User: What is the target, and where does the binder sit?

Reply: It is a DUF6950 domain-containing protein from Bradyrhizobium. The site is mostly strands, flanked by helices and loops, and mixes nonpolar and basic side chains. Every structure and outcome here is computed, with no experimental check.

User: Here are the sequences.

Target: MAGAGVSLADYLDRAAAGRFRYGVLDCCTLMADWLCAQGLCDVMADRRGTYATMAAYKTAIRSEGGMLASCRARFAAAGLVETCDPQPGDVALVLAPIGRRRDGRLVSAPTGAICLAGGLRAIVTSDQGVMAFALPVVAAWSLPHG

Starting minibinder: MSEEEKEKRKILEEALKKIVRLFRYLYNDDDEDDYEGPYVIDEEEVEYSVEKIMRGGKEVYEIILKDGDKTWIFFLPV

Computed backbone of the complex, before any changes:
């Protein structure tokens, strides 16, 4: 074990004290930093700090075939296993209502999150730090230890 | 529509504005016609509930949206 690990609660408290910034604290780095704190490789070693705008962020994701494809490849390479029954501490992609079309319809897209107890998912927000909601799960991955 | 239902709809509309704002870093309103999310929800037809509850010693709005087999639950400060 990589020493006395950071608990999920302590990690999320630290993340909640930070502010949103692309490539530093966003839905992707929230997951990657947590996995690092659990002793796993940095799944974002090649991307961390390389994007600072929404356009650059979206370009990076599109170049990897979208958020789901990107996460599947990177998490598998780090030894995570996809699960249909995520547990607290697992990482996930959830459907967050990210925008509104001109006709008023809500648009939801896969967004990185950390699973909590009670079906809640911790997620980075634009200006309210880290919040927890119950959001539909697109995919989730178990950490390698039991 | 009853007065109670009109009030709940008004609270829902205000809540949805706040919810979308929380994830604004993922979506640019200036490009809204070009964006194709993986899931579109018709808010005029979505099943919903709105309730003020106590959570962690604070009053919050609990907003539940249901569309097909999918459920969203948000907790927003009053």
């Amino acid at each position: 074990m990589a020493g006395a690990g950071v608990s999920l609660a302590d990690y999320l408290d630290r993340a909640a004290a930070g502010r949103f910034r692309y490539g530093v604290l966003d839905c992707c780095t929230l997951m990657a930093d947590w996995l690092c704190a659990q002793g796993l490789c940095d799944v974002m070693a090649d991307r961390r700090g390389t994007y600072a705008t929404m356009a650059a962020y979206k370009t990076a994701i599109r170049s990897e075939g979208g958020m789901l494809a990107s996460c599947r490849a990177r998490f598998a390479a780090a030894g995570l296993v996809e699960t249909c029954d995520p547990q607290p501490g697992d990482v996930a992609l959830v459907l967050a209502p990210i925008g509104r079309r001109r006709d008023g319809r809500l648009v939801s897209a896969p967004t990185g999150a950390i699973c909590l107890a009670g079906g809640l998912r911790a997620i980075v927000t634009s200006d309210q730090g880290v919040m927890a909601f119950a959001l539909p799960v697109v995919a989730a991955w178990s950490l390698p230890h039991g | 529509m009853s007065e109670e239902e009109k009030e709940k709809r008004k609270i829902l509309e205000e809540a949805l504005k706040k919810i979308v704002r929380l994830f604004r870093y993922l979506y640019n309103d200036d490009d809204e016609d070009d964006y194709e999310g993986p899931y579109v929800i018709d808010e005029e037809e979505v099943e919903y509930s709105v309730e003020k509850i106590m959570r962690g010693g604070k009053e919050v709005y609990e907003i539940i949206l249901k569309d097909g087999d999918k459920t969203w639950i948000f907790f927003l400060p009053v």

What do the binder mutations I41Y, W72V and F74W do?

Reply: Predicted affinity is far lower. In the parent sequence, meaning the best so far, Ile41 in strand 1 pairs with target Leu106, while Trp72 and Phe74 in strand 4 cover target Leu95 and Pro97, respectively. The variant cannot be placed reliably, so the cause is unclear.

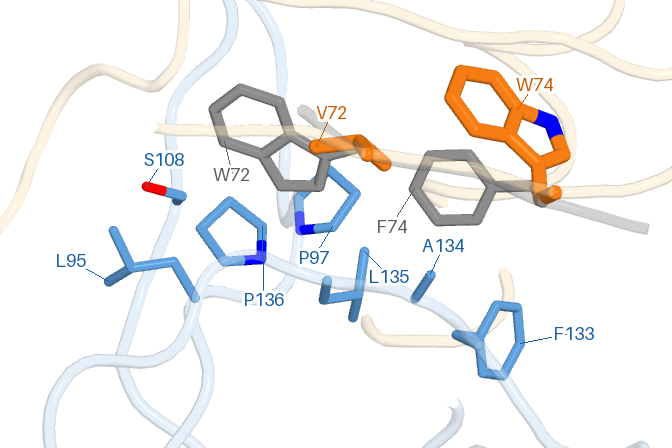
W72V and F74W near target Leu95, Pro97 and Phe133, with old side chains gray, new ones orange and target residues blue. The close-ups each come from a single predicted structure, whose polar contacts are dashed; a bond that most other predictions lack is treated as absent in the text.

User: What about E32L with V40E?

Reply: Computed binding goes up, making this the parent sequence. Loop residue 32 trades a salt bridge to target Arg102 for contact with Ile98, Gly99, Arg101 and Val107. In strand 1, valine only rested against target Arg105, whereas Glu40 forms salt bridges with Arg101 and Arg105. Either better match could explain the gain.

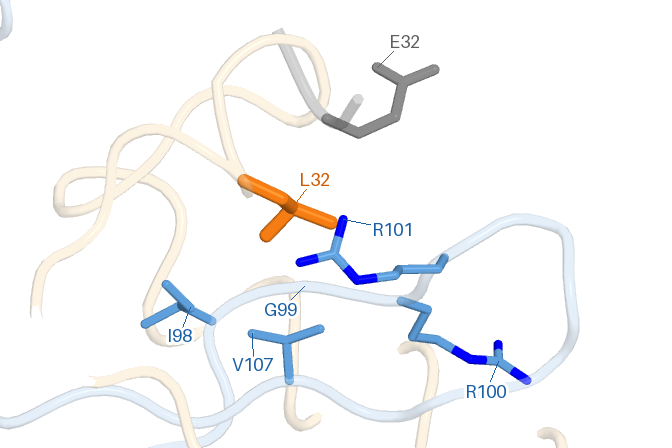
E32L near target Ile98, Arg101 and Val107, with the old binder overlaid on the new pose.

User: And E13D, P38I and I73T?

Reply: They come out ahead in the prediction and are carried forward. Asp13 in helix 1 keeps the salt bridge to target Arg100 and adds a hydrogen bond. Loop residue Ile38 leans on target Val107, which proline only grazed. Thr73 in strand 4 loses packing against target Ala134 but keeps their backbone pairing.

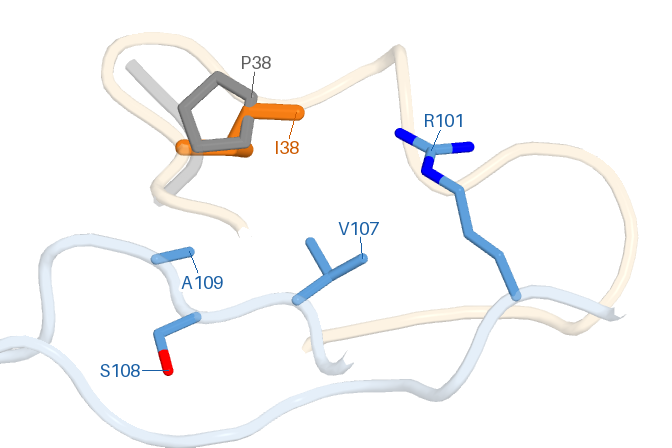
P38I near target Val107 and Ser108.

User: How do Y25H, Y27A and I41T fare?

Reply: Predicted affinity is about level, so the parent sequence stays. His25 in helix 1 still meets target Phe20 and Tyr22, though the hydrogen bond to Val124 goes. Loop residue Ala27 touches target Ile98 as tyrosine did, and Thr41 stays paired with target Leu106.

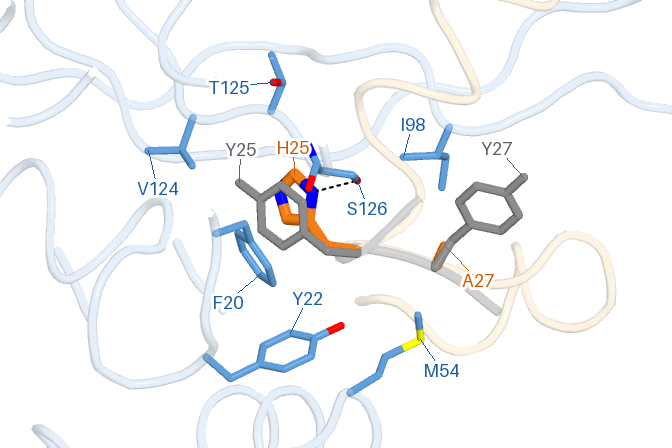
Y25H and Y27A near target Phe20, Tyr22 and Ile98.

User: What follows from D13E and E40Q?

Reply: A large predicted loss. Glu13 has no stable hold on target Arg100. Neutral Gln40 hydrogen-bonds to target Arg101 but gives up the salt bridges, suggesting that charge matters there.

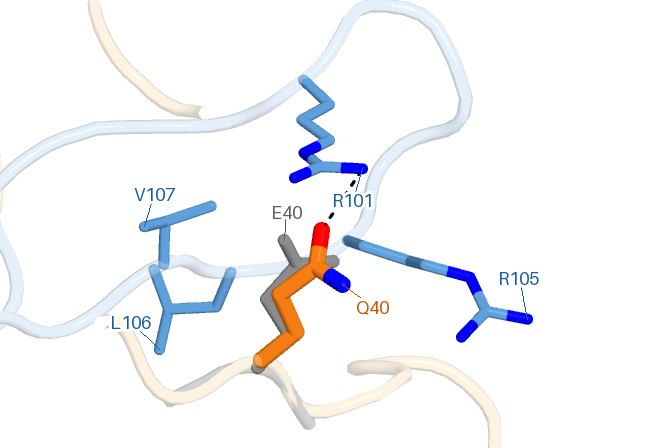
E40Q near target Arg101 and Arg105.

User: F23M with E43P?

Reply: Computed binding goes down sharply. Phe23 in helix 1 lay against target Ala96, Pro97, Ile98 and Ile123, and loop residue Glu43 bonded to target Arg100 and Gly104. Methionine lacks the ring, and proline the charge and backbone NH, but without a dependable pose these remain guesses.

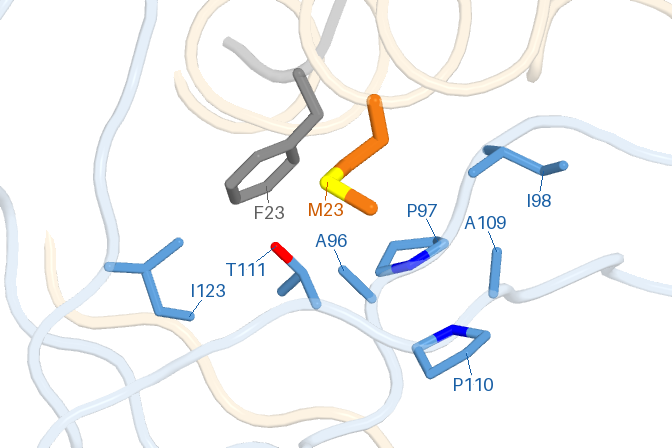
F23M near target Pro97, Ile98 and Ile123.

User: What happens with Y27A and F75W?

Reply: The pair is expected to help, and joins the parent sequence. Ala27 retains contact with target Ile98. In strand 4, Trp75 settles against target Leu120 and Phe133, which phenylalanine only brushed. The larger ring plausibly covers more nonpolar surface, though its effect is not isolated.

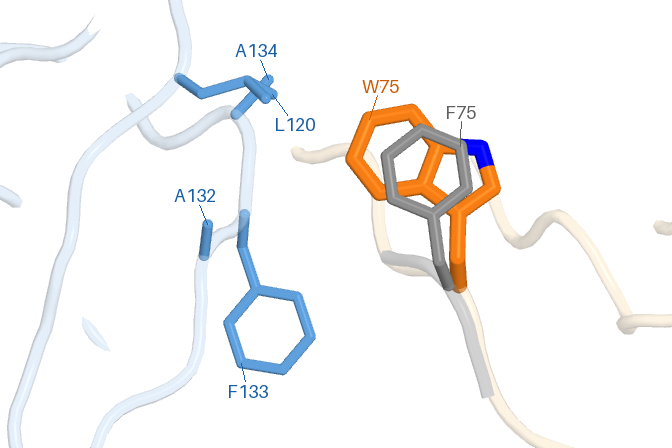
F75W near target Leu120 and Phe133.

User: And I41T with T73I?

Reply: This variant falls far behind in the prediction. Both positions lose their backbone pairing, with target Leu106 and Ala134 respectively. Thr41 and Ile73 each kept that pairing in earlier designs, so the contacts do not reveal why it fails here.

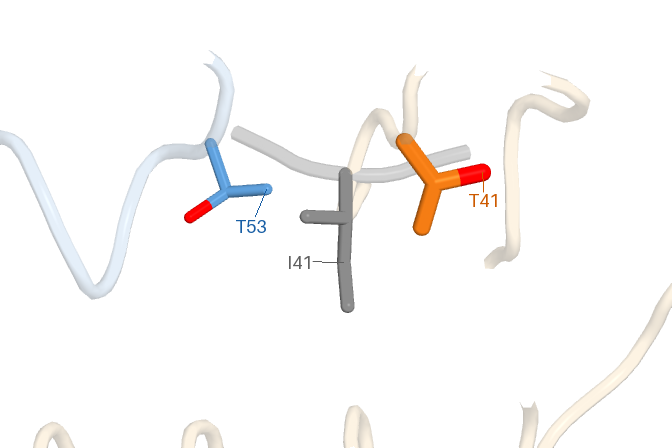
I41T and target Thr53, with the old binder overlaid on the new pose.

User: What about R24A and E40S?

Reply: Predicted affinity is much lower. Ala24 in helix 1 preserves the backbone hydrogen bond to target Ser126. Short, uncharged Ser40 hardly reaches target Arg101 and Arg105, making the lost salt bridges the likelier cause.

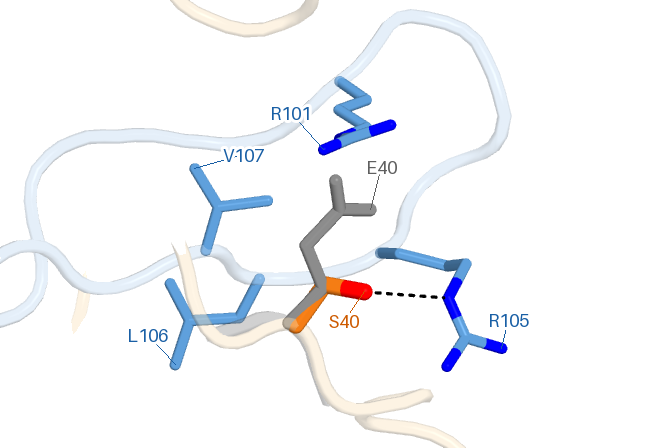
E40S near target Arg101 and Arg105.

User: How does I19V with E44M do?

Reply: It is expected to hurt badly. Ile19 in helix 1 rested on target Pro97, while loop residue Glu44 only skimmed target Gly104. Valine may be too short, but no trustworthy pose emerges to show that.

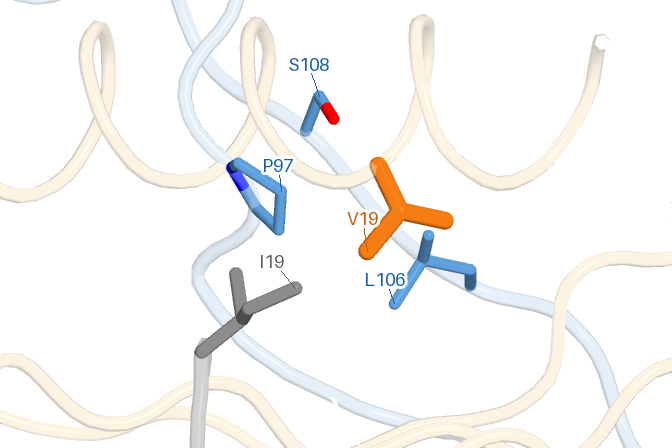
I19V near target Pro97, with the variant overlaid on the earlier design's pose.

User: D31N and D42A?

Reply: Computed binding goes down. Loop residue 31 exchanges its salt bridge with target Lys58 for a neutral hydrogen bond, probably a weaker link. Position 42 in strand 1 makes little contact either way, though neighboring Glu43 loses its backbone bond to target Gly104.

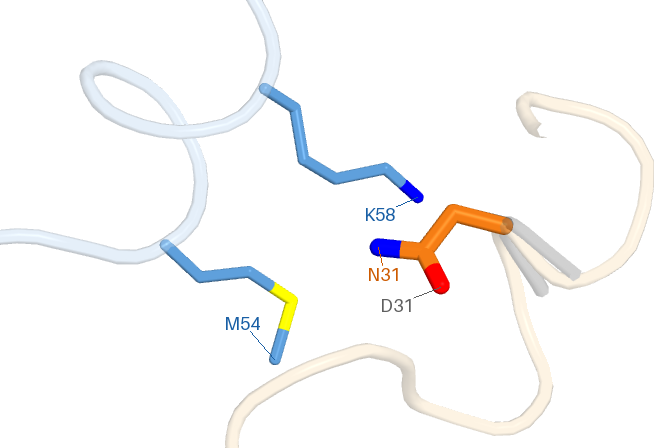
D31N near target Met54 and Lys58.

User: What do F23L and K70E bring?

Reply: A steep predicted loss. Leu23 keeps target Ala96 and Pro97 and reaches Thr125, but misses Ile98 and Ile123. Glu70 in strand 4 keeps target Pro136 but leaves Leu95. Thinner nonpolar contact at either position could be responsible.

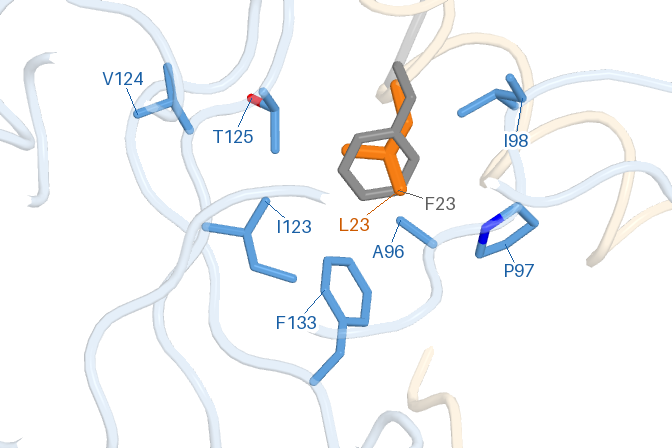
F23L near target Pro97, Ile98 and Ile123.

User: And R21Q with E44D?

Reply: Computed binding hardly moves, and neither is kept. Before and after, position 21 in helix 1 only grazes target Ser126, as position 44 does target Gly104, so little seems at stake.

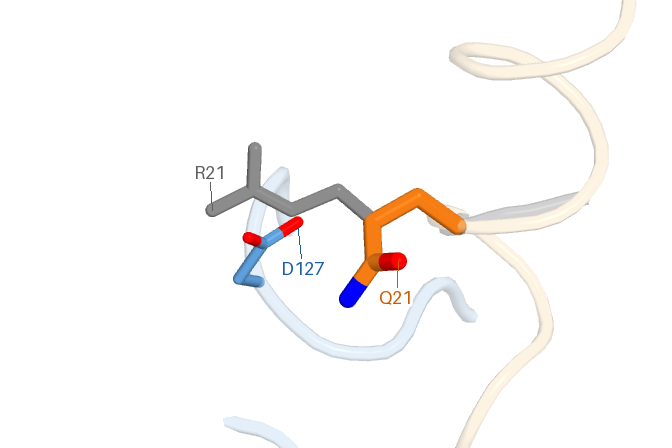
R21Q near target Asp127.

User: What about F23Y and L32F?

Reply: They come out behind in the prediction. Tyr23 gains target Phe133 but loses Ile98, and its hydroxyl may suit this nonpolar patch poorly. Phe32 keeps leucine's contacts and adds target Arg100 and Arg101.

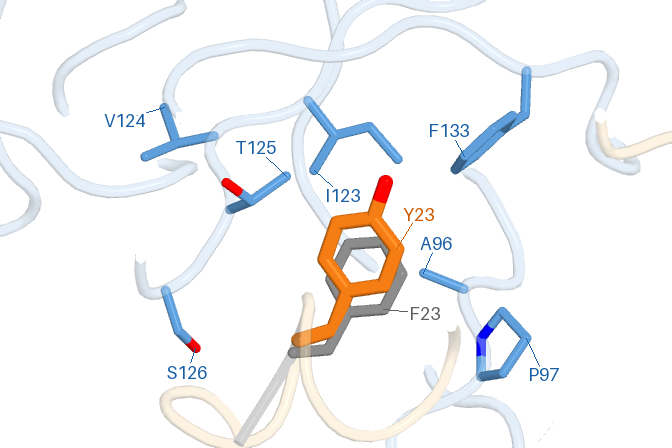
F23Y near target Pro97, Ile123 and Phe133.

User: How do L26Y, E40L and T73E fare?

Reply: Predicted affinity is far lower. Leu26 in helix 1 nestled among target Tyr57, Ile98 and Thr111; tyrosine, perhaps too bulky, merely brushes Met54. Leu40 touches target Arg101 and Val107 but cannot form salt bridges. Glu73 stays paired with target Ala134.

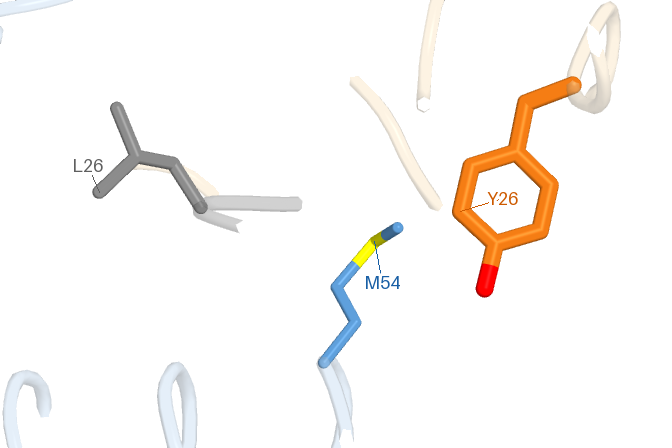
L26Y near target Met54, with the old binder overlaid on the new pose.

User: And L32F, R55K and F74M?

Reply: The prediction is essentially unchanged, so the parent sequence stands. Phe32 again adds target Arg100 and Arg101, and Met74 keeps phenylalanine's partners, target Pro97, Phe133 and Leu135. Position 55 in strand 2 loses only a faint touch on target Leu120. This hints that F23Y caused the earlier loss alongside L32F.

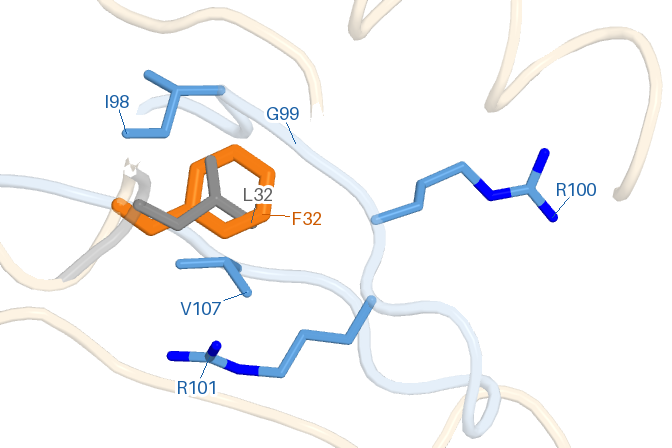
L32F near target Ile98, Arg100 and Arg101.

User: Which design is best overall?

Reply: The one carrying E13D, Y27A, E32L, P38I, V40E, I73T and F75W. Its predicted affinity is far higher than the starting design's, with a confidently modelled interface.

Final sequence: MSEEEKEKRKILDEALKKIVRLFRYLANDDDLDDYEGIYEIDEEEVEYSVEKIMRGGKEVYEIILKDGDKTWTFWLPV

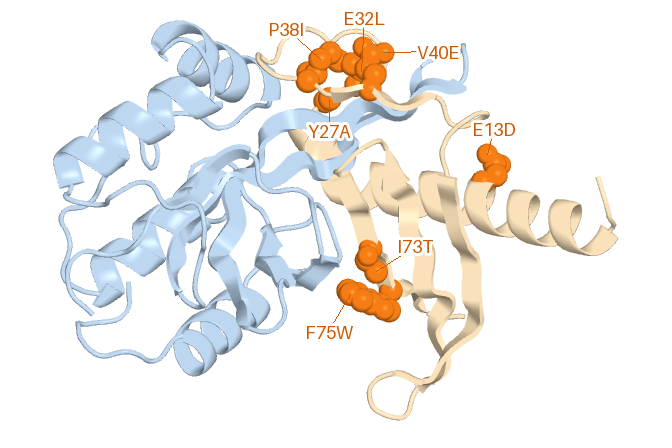
The final complex, with the target pale blue, the binder pale orange and side chains that differ from the start as orange spheres.

User: What does this target want from a binder?

Reply: Mutations always came in groups, so individual roles are inferred. The predictions favor nonpolar side chains around target Pro97 and Ile98: binder Ile19, Phe23, Leu26, and leucine or phenylalanine at 32. Binder Trp72, phenylalanine or methionine at 74, and Trp75 extend that cover across target Leu95, Leu120 and Phe133.

They also favor acids facing the target's basic residues: binder Glu40 at Arg101 and Arg105, Asp13 and Glu43 at Arg100, and Asp31 at Lys58. Backbone bonds from binder positions 22, 39, 41 and 73 hold target Ser126, Ser108, Leu106 and Ala134, respectively.

The changes to avoid are neutralizing Glu40 or replacing Phe23, since every such variant shows a predicted loss, and probably enlarging Leu26 or disturbing the strand pairing.